Student: The target is an MmcQ/YjbR family DNA-binding protein from Actinomycetes.

Target sequence: MPTLADVERLCTALPSVSEGTTFRNRAWFVDKAVFCWVRPFTQADLRRFGDARVPRGDIVGLRTEDLAERDAILSEGVPGLFTIEHLAHHPGYLVELDVVDPARLAAAVEDAWLARAPAPLARTFLDAQR

Starting binder sequence: MKRDRLARVLFFVARYLKLYLSPEAYEAAKAKFKKETGMSLEELFRSGGKIPDDVFEKVIESLKRLKEAAKSLDEERREVLISFFDRAIKLLEE

All structures and binding outcomes here are computed predictions, not measurements.

The first mutation is F11N, in binder helix 1, where F11 rests against target E69. True or false: this design and its parent, the starting binder, are predicted to bind about equally?

Tutor: False; predicted binding is worse, and the design has no reliable pose. Asparagine probably cannot replace the ring's broad packing surface.

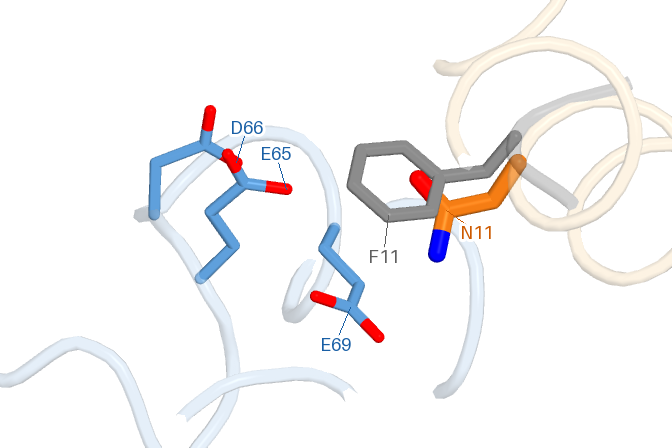
F11N near target E65, D66 and E69, with the old side chain gray, the new one orange and target residues blue. These views use one predicted model apiece and draw its polar contacts as dashes; a bond that most other predictions lack is treated as absent in the text.

Student: Binder K18 forms a salt bridge with target E65. What's the likely effect of K18N?

Tutor: Likely a loss in binding. The new contacts are uncertain, but a shorter, neutral side chain cannot keep that charge pair.

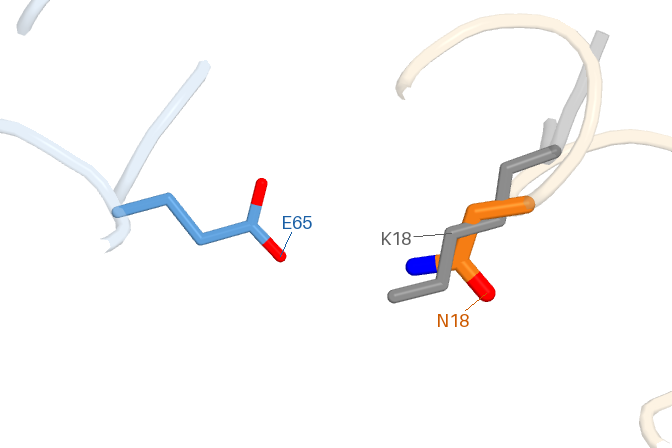
K18N beside target E65.

Student: If we introduce R5I/F11D/K18I/E79R, should we expect improvement? Binder R5 has no steady contact, while F11, K18 and E79 meet target E69, E65 and R130, respectively.

Tutor: No, expect a decline, with no dependable pose. F11D and E79R could each face a like charge, and K18I removes a bridging charge, but their effects cannot be separated.

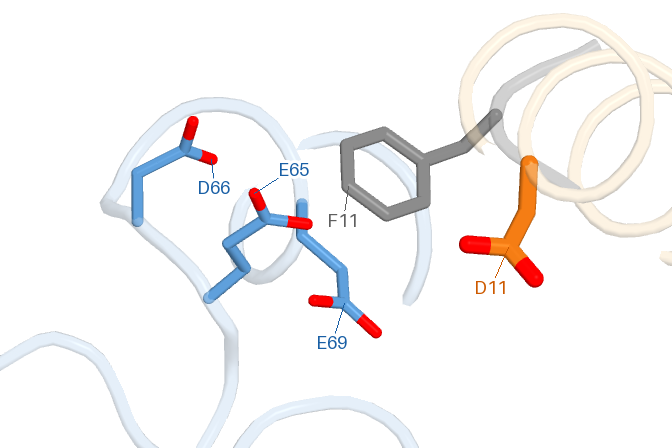
F11D laid onto the parent's pose, with target E65, D66 and E69.

Student: Binder V13, in helix 1, has no steady target contact. Is it true that V13I binds about as well as the parent?

Tutor: No, it is predicted to bind worse, and its placement is uncertain. The contacts don't explain this.

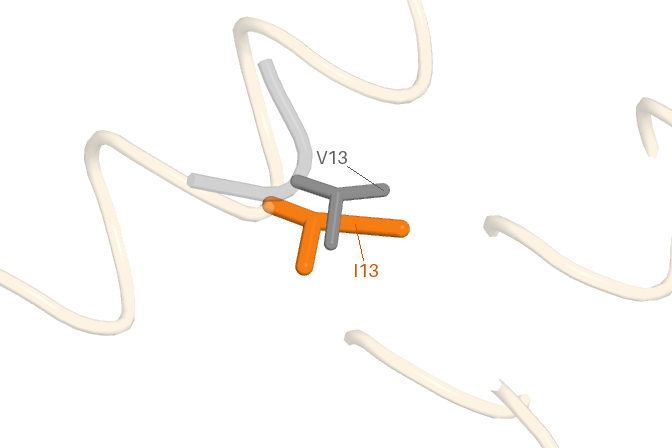
V13I, with no target residue close enough to draw.

Student: What's the likely effect of K18R/E75R/E76D/E79Y? Binder K18 and E79 pair with target E65 and R130, binder E76 lies near target D127, and binder E75 has no steady partner.

Tutor: Weaker predicted binding, with no clear pose. Disturbing the salt bridges may matter, though no single mutation can be blamed.

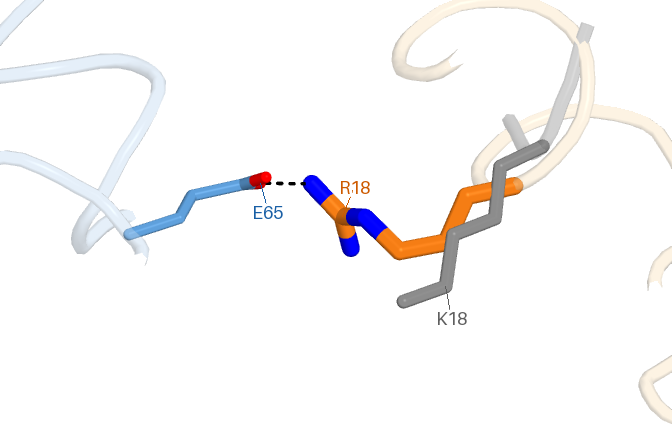
K18R beside target E65.

Student: Binder R8 packs and forms a salt bridge with target E76, but also sits near positive target R104. Should we expect R8K to help?

Tutor: No, expect a decline. The geometry is unresolved, but lysine keeps the charge, so arginine's reach or hydrogen bonding may matter.

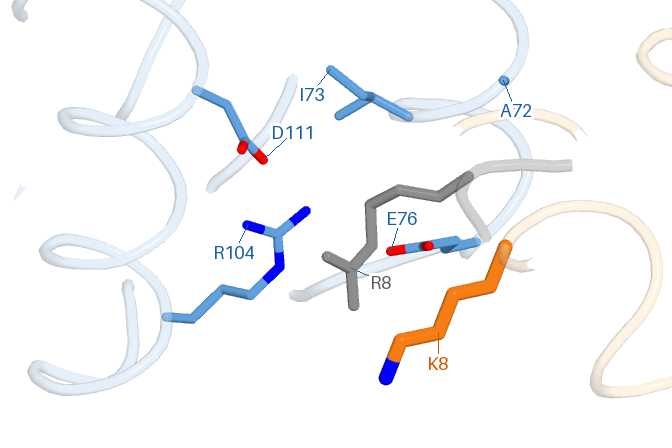
R8K among target A72, I73, E76, R104 and D111.

Student: Binder F12 lies against target D111. True or false: F12V leaves binding about the same?

Tutor: False; modelled binding weakens, and no trustworthy pose emerges. Valine may fill the space poorly, and its branching is less suited to a helix.

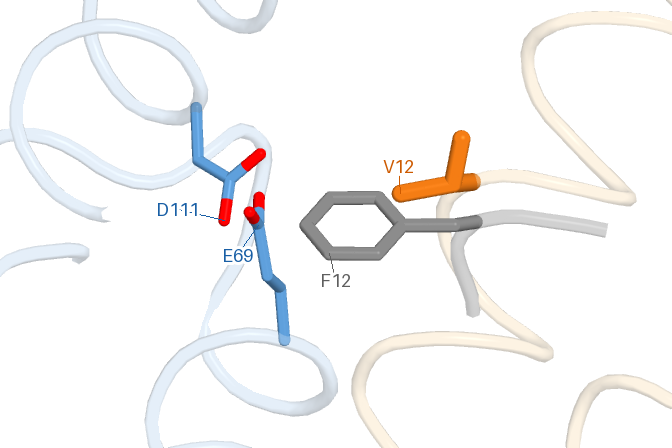
F12V near target E69 and D111.

Student: Binder R15 bridges to target E69, hydrogen-bonds to the backbone of target D111 and touches target L114. What is R15P likely to do?

Tutor: It is predicted to weaken binding. The pose is uncertain, but proline lacks arginine's charge and reach and probably distorts helix 1.

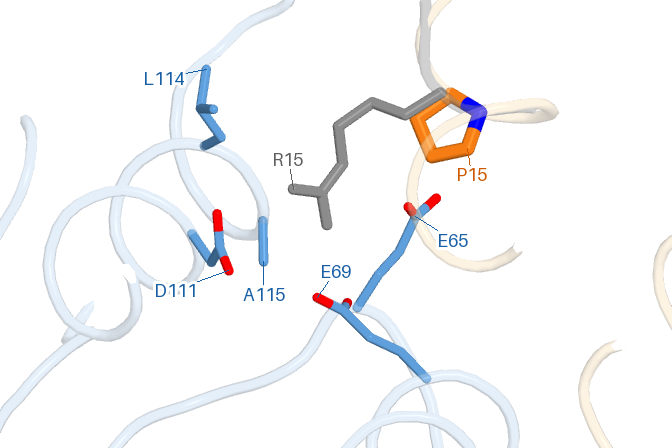
R15P laid onto the parent's pose, with target E65, E69, D111 and L114.

Student: Binder A14, also in helix 1, makes no steady contact. If we introduce A14R, should the binder improve?

Tutor: Yes, improvement is expected. R14 forms a salt bridge with target D66, and binder F45 gains packing against target A68. The long, positive side chain seems to reach an acid that alanine cannot. This design replaces the starting binder as the parent.

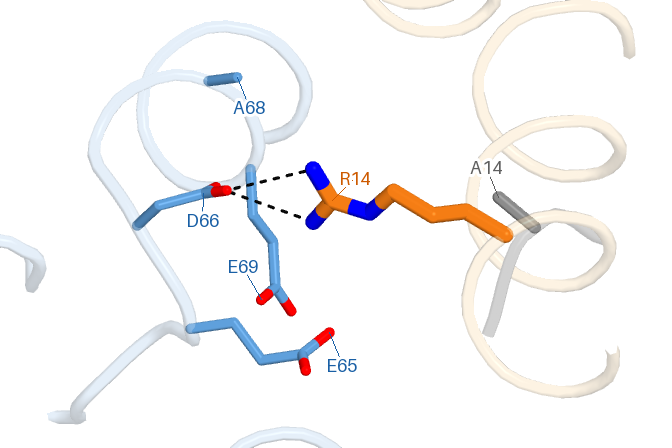
A14R near target E65, D66, A68 and E69.

Student: In this parent, R8 is near target R104, F12 grazes target D111, and R46 brushes target A68 and D71. Binder R15 bridges to target E65 and E69 and touches target L114. True or false: R8M/F12V/R15K/R46M binds about as well?

Tutor: False; predicted binding is far worse, with no credible pose. F12V hurts on its own in the starting binder, and replacing three arginines near an acidic surface may add to the cost.

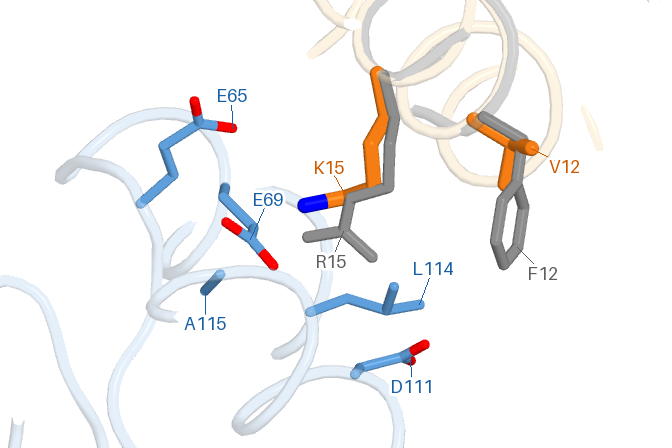
R15K and F12V near target E65, E69, D111 and L114.

Student: Binder E79, in helix 5, only skims target R130 in the parent. What's the likely effect of E79Q?

Tutor: Likely no real change. Q79 skims the same residue, suggesting that the charge matters little here. Binder R46 gains a salt bridge with target D71, without evident benefit. The parent keeps E79.

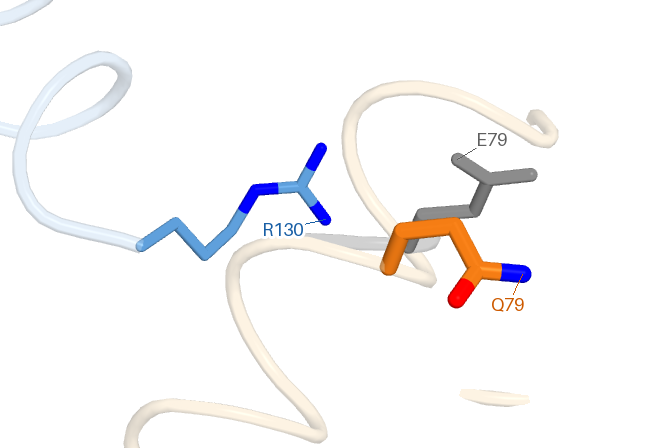
E79Q beside target R130.

Student: Should we expect improvement from D4G/R14A/F45Y/F56L? Binder R14 pairs with target D66, and F45 sits against target A68 and A72. Binder D4 and F56 lack steady contacts.

Tutor: No, expect a large decline, with the pose undetermined. Undoing the helpful A14R plausibly contributes, but the other mutations' shares are unknown.

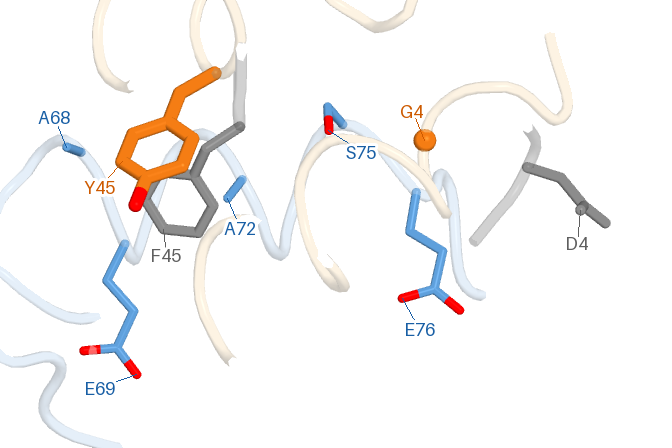
F45Y and D4G with target A68, E69, A72, S75 and E76.

Student: R15G changes the binder residue touching target E65, E69 and L114. True or false: it binds about as well as the parent?

Tutor: False; it is predicted to bind far worse and cannot be placed reliably. Glycine, like proline, gives up the salt bridges and side-chain packing, and it may also loosen the helix.

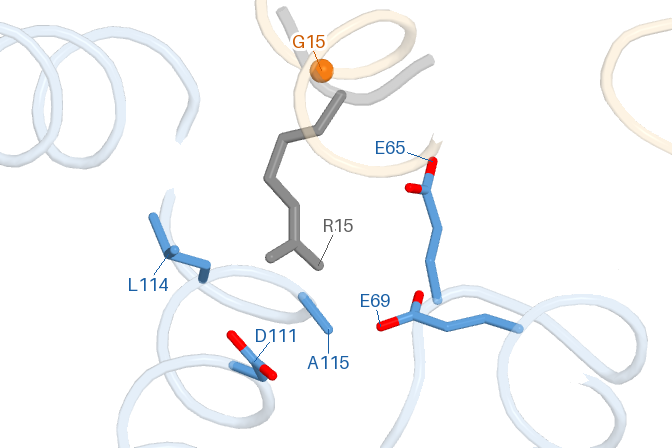
R15G near target E65, E69, D111 and L114.

Student: Binder Y16 leans on target L126. What's the likely effect of Y16N?

Tutor: A predicted loss in binding. N16 makes no lasting target contact, probably because it is too short and polar to cover the leucine.

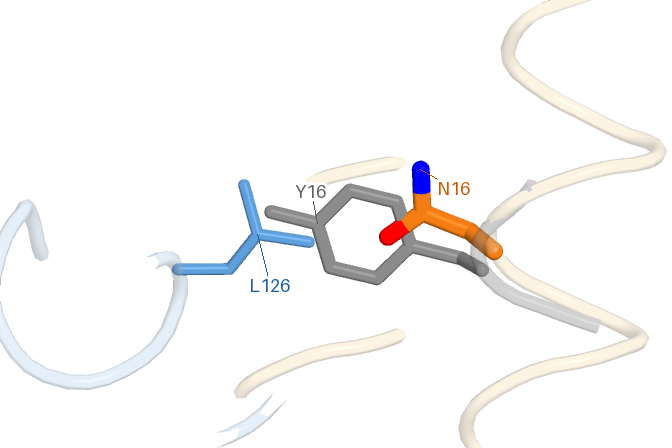
Y16N beside target L126.

Student: Binder F45, in helix 3, covers target A68 and A72. If we introduce F45M, should we expect improvement?

Tutor: Yes, a large improvement is expected. M45 touches both alanines and also target E69. Binder R8, E42 and R46 gain packing against target E76, A68 and D71, respectively. Flexible methionine may fit over the small alanines better than a rigid ring, letting its neighbors settle in. F45M joins A14R in the parent.

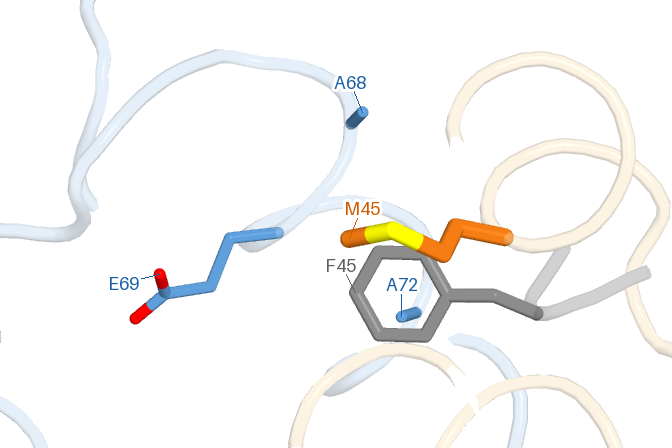
F45M against target A68, E69 and A72.

Student: Binder R46 touches target A68 and bridges to target D71, but lies near positive target R70. Binder V80 meets target R130, while binder L66 and F84 have no steady contacts. True or false: R46H/L66M/V80I/F84L binds about as well as the parent?

Tutor: False; predicted binding is better, and all four mutations are kept. H46 packs against target L67 and A68 and hydrogen-bonds to target D71. I80 still meets target R130, M66 and L84 make no steady contact, and binder R14 loses a salt bridge it has with target E65 in the parent. Mostly neutral histidine may ease repulsion from target R70, but no design isolates that effect.

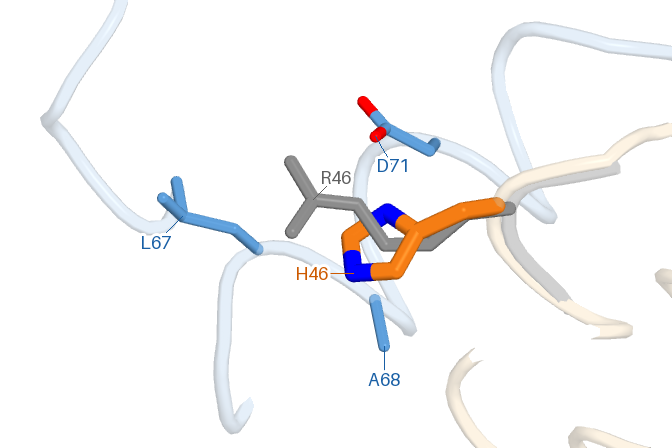
R46H near target L67, A68 and D71.

Student: Which design is best overall?

Tutor: That last one, carrying A14R/F45M/R46H/L66M/V80I/F84L. It is predicted to bind far better than the starting binder, with a confidently modelled interface.

Final sequence: MKRDRLARVLFFVRRYLKLYLSPEAYEAAKAKFKKETGMSLEELMHSGGKIPDDVFEKVIESLKRMKEAAKSLDEERREILISLFDRAIKLLEE

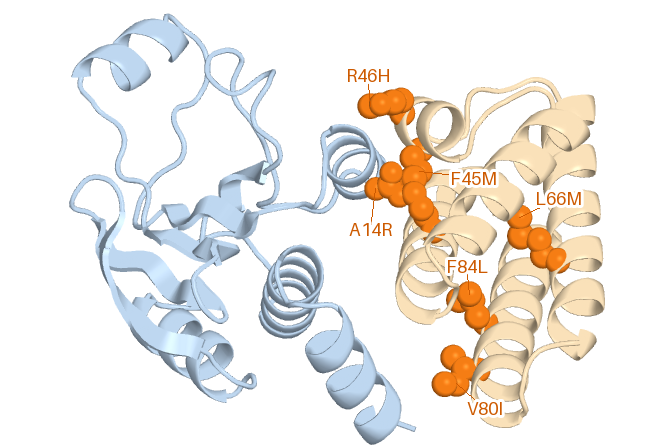
The final complex, with the target pale blue, the binder pale orange and side chains that differ from the start as orange spheres.

Student: What does this target want from a binder?

Tutor: The predictions favor long, positive side chains along binder helix 1, facing the target's acids: R8 to E76, R14 to D66, R15 to E69 and D111, and K18 to E65. They also favor keeping the binder's aromatic F11, F12 and Y16. Binder L19 and Y20 extend the interface around target R123, though no mutation tests them.

In helix 3, they favor methionine at 45 over target A68 and A72. Histidine at 46 suits the area around target L67 and D71, with support only as part of a group. Binder position 79 accepts either glutamate or glutamine.

They disfavor shrinking the helix 1 aromatics, replacing R8 with lysine or K18 with asparagine, and putting glycine or proline at 15. Even the mild V13I, which has no obvious explanation at the interface, lowers predicted binding.